Designing a nanobody against an HTH arsR-type domain-containing protein

The target is an HTH arsR-type domain-containing protein: MQKLFKALASEPRRRILSYLAAEPLTVGEIADNFEMTLPSISRHLALLKEAGLVREQKRGQYVLYSLAKERLADQLYEFLAPFCPDAQRITDERGRKGGRSKARALN

The starting nanobody, numbered sequentially along its chain: QVQLVESGGGLVQAGGSLRLSCAASGFIDNAIVEGWYRQAPGKEREFVAAILVIFGMAYYADSVKGRFTISRDNAKNTVYLQMNSLKPEDTAVYYCAVFVLDEVEGVVIFVYWGQGTQVTVSS

Predicted starting complex, target first:
Amino acid sequence: MQKLFKALASEPRRRILSYLAAEPLTVGEIADNFEMTLPSISRHLALLKEAGLVREQKRGQYVLYSLAKERLADQLYEFLAPFCPDAQRITDERGRKGGRSKARALN
Amino acid sequence: QVQLVESGGGLVQAGGSLRLSCAASGFIDNAIVEGWYRQAPGKEREFVAAILVIFGMAYYADSVKGRFTISRDNAKNTVYLQMNSLKPEDTAVYYCAVFVLDEVEGVVIFVYWGQGTQVTVSS
């Protein structure tokens, strides 16, 4: 759960995921959409892979990255489905600011 | 300060349809999930549907799959819940929720809530 939100905390990583949602891509194809170096894109992809959000597959001399849609869906649903602001959890934390409440991953 | 305003609730007969709307009155930076929860009298607020903003992927509670559809109009900054084949057990106050990613002291998720709109399904 925390790995999911840590991976999503970076705007470049969110954008990489949006490109991969449309189709599998190589590092070079992903980098064509950014003003970032290939090493920087590769570092973001490594973090996404460690979070389980992307897969890599060798295709000859290239590596093809794809979105692990089912893993993303499962992790997100595990957060959303049990989320309840009135849950009987014993916590003193009140992370509210201007009509919003602090949300927590259950795990 | 952002305010979420739900509309479209009302009284409807079983088998009928309603469309709920949730409009934000201001800009929400780093919204990651927008969705709907509901609360029936004497029960805890429960998940209904959500949309992951960056992909437009929708998620539904098992009890509403195939009957409800969530969608978003980015131009109007509005989220919709189309509710078809309504049942008496769908009777509840429906709340709009927007989940926001905040990095001030690490990664924290905040949620904005709307005021709620009543949906009543008569048999």

All structures and changes in binding here are computer predictions, not laboratory measurements.

1. What happens with F55T and I109V, when the binder's Phe55 in CDR2 lies against target Leu17, Ser18, Ala21 and Leu72, and its Ile109 in CDR3 meets target Phe5 and Ala103? The mutant comes out ahead in the prediction and becomes the working design. In a shifted pose, Thr55 keeps only Ala21, and Val109 keeps Phe5 but loses a backbone hydrogen bond to Ala103. Smaller side chains may let the binder settle better, though neither mutation can be credited alone.

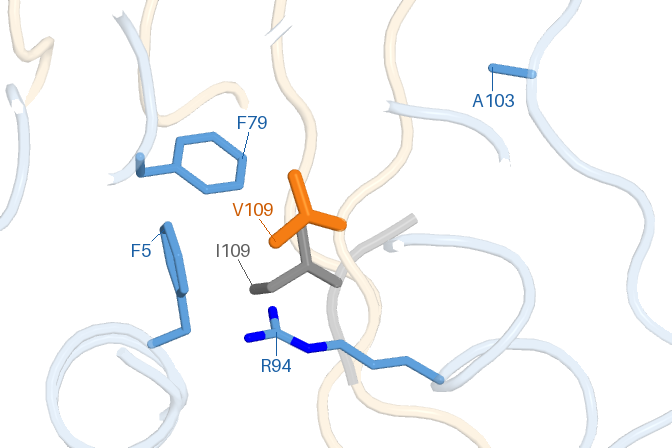
I109V, with the old side chain gray, the new one orange, and target Phe5, Phe79, Arg94 and Ala103 blue. In every panel, a dashed line is a polar contact in that particular model; a bond that most other predictions lack is treated as absent in the text.

2. How do F99K and Y112F fare in CDR3, where Phe99 touches target Phe79, Leu80 and Phe83 and Tyr112 has no steady partner? They come out far behind, and no reliable pose emerges. Burying a lysine's charge in that hydrophobic patch is the likelier cause.

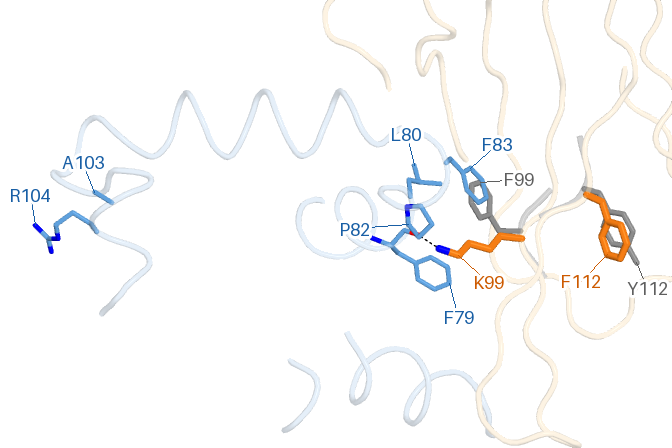
F99K and Y112F, with target Phe79, Leu80, Phe83 and Arg104.

3. Val33 in CDR1 rests on target Leu80, and Leu101 in CDR3 on target Leu8, so what follows from V33E and L101D? The prediction puts this mutant far behind and cannot place it with confidence. Either carboxylate could be costly beside a leucine, which offers nothing to replace lost water.

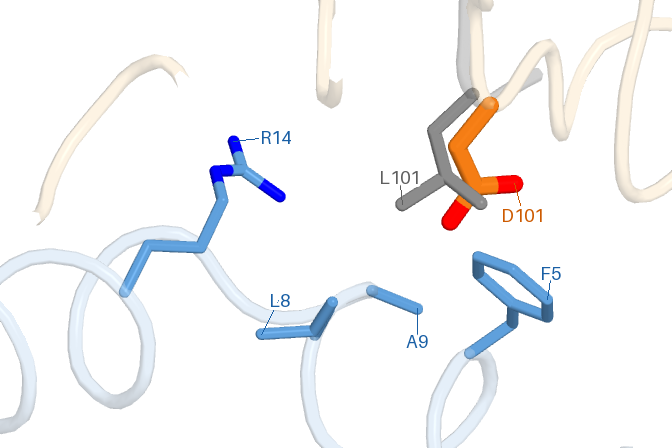
L101D laid onto the earlier pose, with target Phe5, Leu8, Ala9 and Arg14.

4. What of A50I, at a CDR2 alanine that grazes target Leu80, together with L101P, at the leucine against target Leu8? The pair comes out behind. Ile50 now presses on Leu80 and Pro101 on target Ala9, but the pose moves, and the binder's Phe47, Tyr59 and Phe99 lose target Leu80, Leu76 and Phe79, respectively. These losses may outweigh the contacts gained.

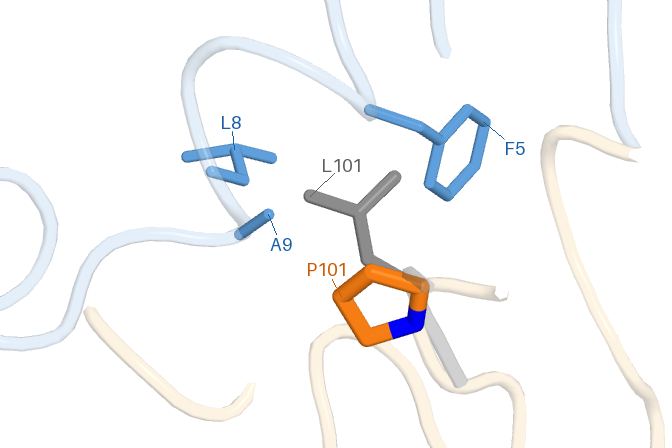
L101P, with the old binder laid onto the new pose beside target Phe5, Leu8 and Ala9.

5. Where do V108T and F110Y lead, given that Val108 in CDR3 has no lasting contact and Phe110 leans on target Arg100? The mutant comes out about level, so the working design stays. Thr108 reaches target Lys102, and Tyr110 spans target Arg100, Ser101 and Lys102. Extra contact with this polar stretch appears to add little.

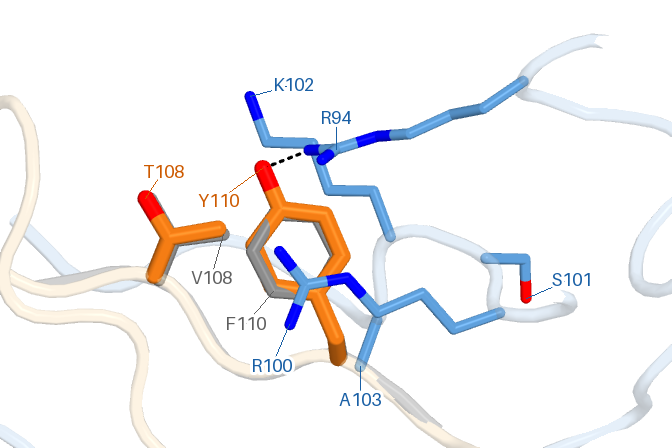
V108T and F110Y, with the old binder laid onto the new pose near target Arg100, Ser101 and Lys102.

6. What does T55R do to the binder, whose threonine sits against target Ala21? It comes out far behind in the prediction, without a dependable pose. Since the site has accommodated phenylalanine, arginine's charge or reach is a likelier problem than bulk alone.

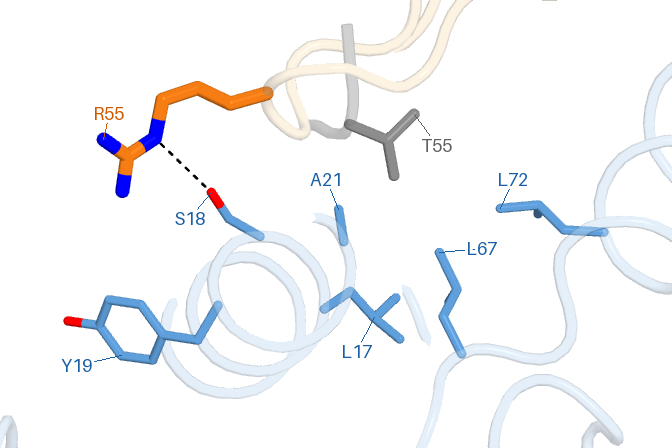
T55R, with target Leu17, Ser18, Ala21 and Leu72.

7. Next door in CDR2, Ile54 touches target Arg14 and Leu17, so how does I54V compare? This mutant comes out ahead and is the new working design. The pose adjusts, with Val54 still against Arg14. The shorter side chain may seat the loop more comfortably, although the contacts do not show why.

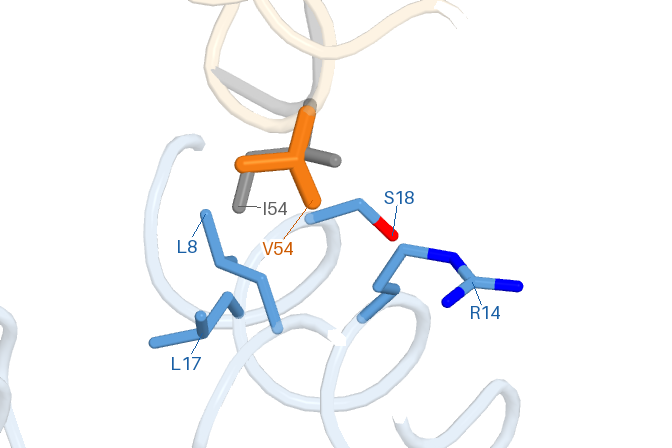
I54V, with target Leu8, Arg14, Leu17 and Ser18.

8. What is the effect of V111A, which trims a CDR3 valine lying on target Phe83? The prediction is essentially unchanged, and the working design stands. Ala111 only brushes target Phe83, Ala103 and Arg104, while the binder's Leu101 picks up target Phe5, perhaps in compensation.

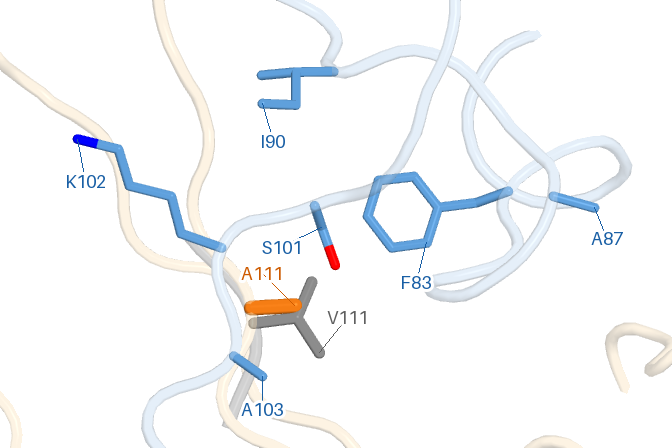
V111A, with target Phe83, Ala87, Ile90 and Ala103.

9. With Leu52 in CDR2 against target Leu72 and Leu76, and the binder's Leu101 now on target Ala9, what comes of L52Y and L101S? Together they come out far behind. Tyr52 and Ser101 hydrogen-bond to the target backbone at Leu72 and Phe5, respectively, but the binder shifts, its Val33 leaving target Leu80 and its Val111 leaving target Phe83. The new bonds seem not to repay the disturbed hydrophobic packing.

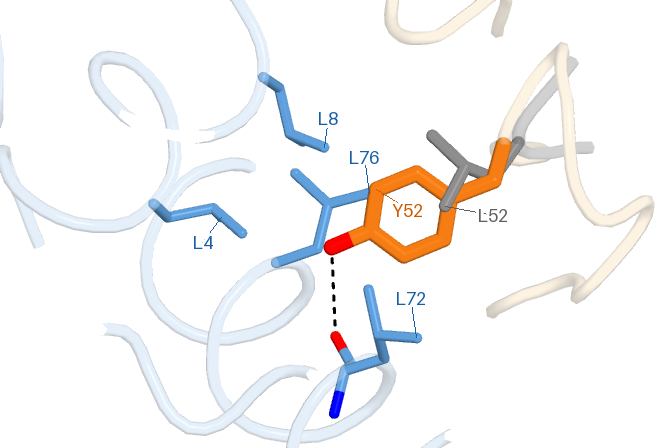
L52Y, with target Leu4, Leu8, Leu72 and Leu76.

10. How does CDR3 take G106D and V107I, where Gly106 has no regular partner and Val107 meets target Phe5 and Lys6? The mutant comes out roughly even and is set aside. Asp106 finds no partner either, and Ile107 moves to target Met1, plausibly trading one nonpolar contact for another.

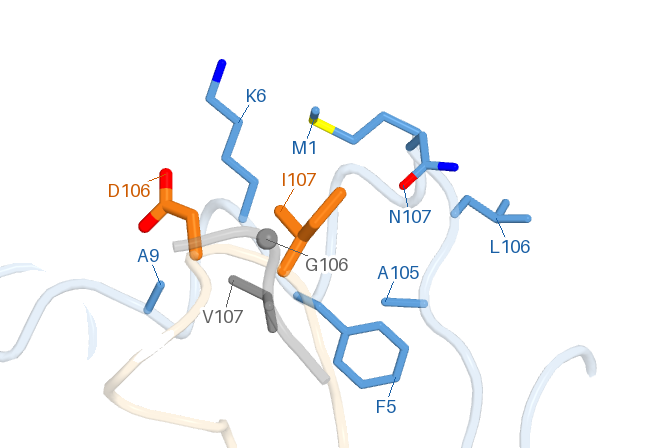
G106D and V107I, with target Met1, Phe5, Lys6 and Ala9.

11. What about Y112H, at a CDR3 tyrosine with no consistent hold on the target? It comes out about level and is not kept. His112 is just as unengaged, which may explain the indifference, even though the binder's Leu52 slips off target Leu76.

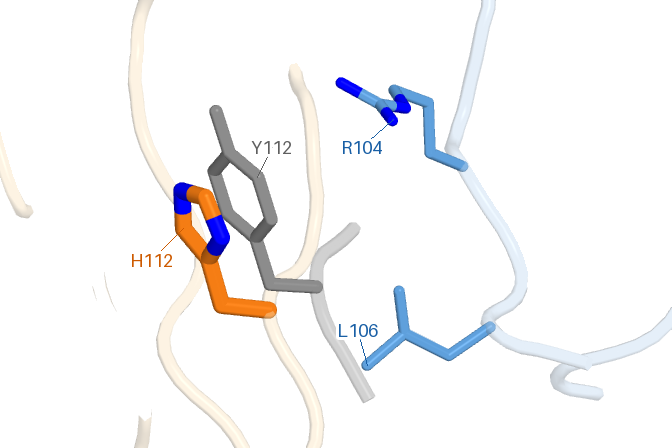
Y112H, with target Arg104 and Leu106.

12. What if E103T is combined with V111A in CDR3, where Glu103 forms a salt bridge with target Arg14 and Val111 contacts target Phe83? The combination comes out ahead in the prediction, and both mutations enter the working design. Thr103 skims target Ala9, and Ala111 makes a backbone-to-backbone hydrogen bond with target Arg104. The binder's Val54 also gains target Ser18, and its Val109 gains target Phe79. V111A alone was neutral, so E103T seems to matter, by itself or in concert, perhaps by freeing the loop to repack.

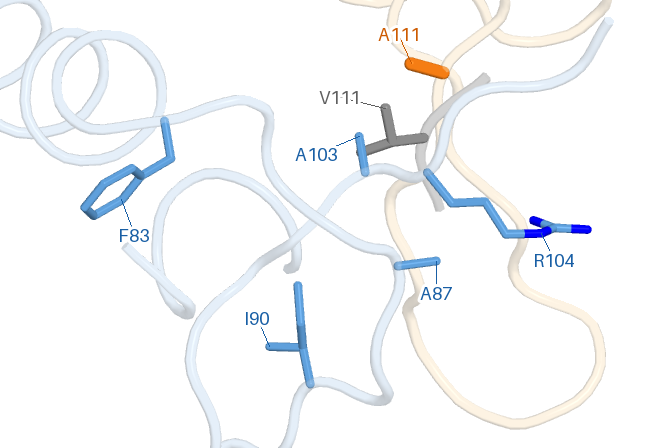
V111A, with target Phe83, Ala103 and Arg104.

13. In CDR2, Leu52 touches target Leu72 and Tyr59 covers target Ala73, Leu76 and Tyr77, so where do L52V and Y59F land? They come out behind the working design. Val52 hardly reaches target Leu76, and Phe59 exchanges Ala73 for target Leu80. Valine may be too short here, or the tyrosine hydroxyl may help set the pose.

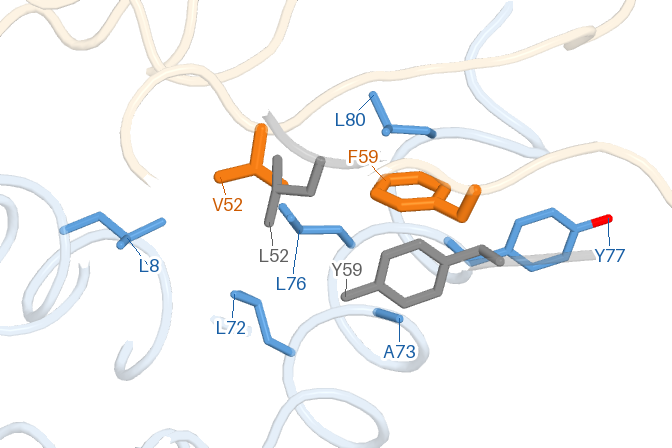
L52V and Y59F, with target Leu72, Ala73, Leu76, Tyr77 and Leu80.

14. What do F99L and G106I bring, when the binder's Phe99 sits on target Phe79 and Leu80 and its Gly106 lacks a stable contact? This mutant comes out far behind. Leu99 touches target Phe79 and Phe83 but not Leu80, while Ile106 remains unengaged. The aromatic ring probably fills this patch in a way leucine cannot, though losing glycine's flexibility could contribute.

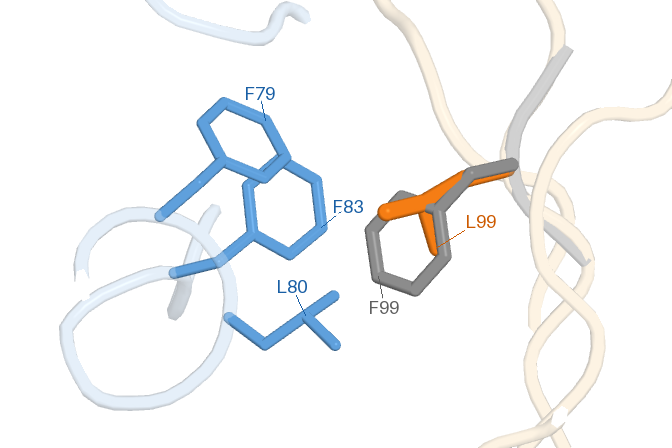
F99L, with the old binder laid onto the new pose beside target Phe79, Leu80 and Phe83.

15. How does the prediction respond to I28T, at a CDR1 isoleucine without a firm target contact? The two designs come out about even, and Ile28 stays. The pose shifts, but Thr28 has no partner either, suggesting that this position lies outside the interface.

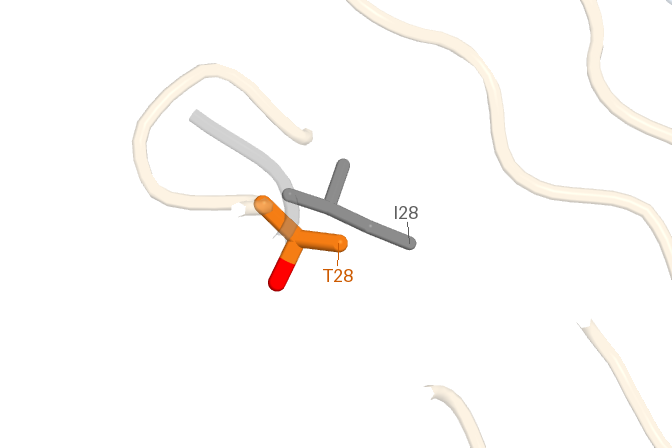
I28T, with the old binder laid onto the new pose and no target residue near enough to draw.

16. The binder's Thr103 lightly touches target Ala9 and its Val109 lies against target Phe5 and Phe79, so what results from T103Y and V109I? The mutant comes out behind. Tyr103 hydrogen-bonds to the backbone of Ala9, but the binder's Leu101 loses that residue, and Ile109 loses Phe79. Added bulk at either position may disrupt the loop's fit.

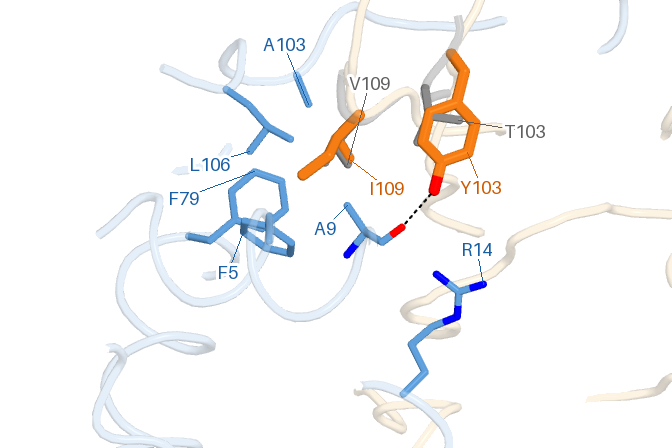
T103Y and V109I, with the old binder laid onto the new pose near target Phe5, Ala9 and Phe79.

17. What changes with V100I and F110Y in CDR3, where Val100 has no settled contact and Phe110 grazes target Lys102, Ala103 and Arg104? The prediction comes out about level, and neither mutation is adopted. Ile100 stays unengaged, and Tyr110 just reaches target Ala87 and Gln88 in a shifted pose. Neither side chain appears to bear much of the interface.

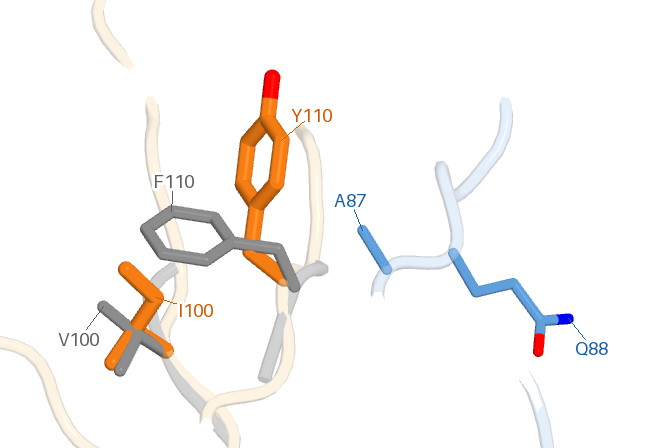
V100I and F110Y, with the old binder laid onto the new pose near target Ala87 and Gln88.

The best design carries I54V, F55T, E103T, I109V and V111A, and comes out far ahead of the start with a confidently predicted interface: QVQLVESGGGLVQAGGSLRLSCAASGFIDNAIVEGWYRQAPGKEREFVAAILVVTGMAYYADSVKGRFTISRDNAKNTVYLQMNSLKPEDTAVYYCAVFVLDTVEGVVVFAYWGQGTQVTVSS

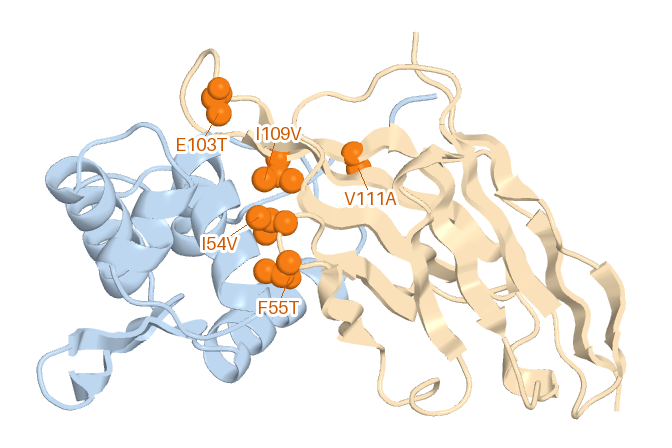
The final complex, with the target pale blue, the binder pale orange and the mutated side chains as orange spheres.

What, then, does this target want? The predictions favor hydrophobic cover for its helices. The binder's Phe99, Val33, Tyr37 and Phe47 gather around target Leu80, its Leu52 and Tyr59 cover target Leu72, Ala73, Leu76 and Tyr77, and its Ile32, Leu101, Val107 and Val109 surround target Phe5. The preferred choices are an aromatic ring at binder position 99, leucines at 52 and 101, and valines at 33 and 109, although all of these rest on paired mutations.

Nearby, the predictions favor compact binder side chains: valine at 54, threonine at 55 and 103, and alanine at 111, whose backbone pairs with target Arg104. Binder positions 28, 100, 108, 110 and 112 tolerate some change. The predictions argue against arginine at 55, charges facing the hydrophobic patches, and hydrogen bonds gained at the expense of nonpolar packing.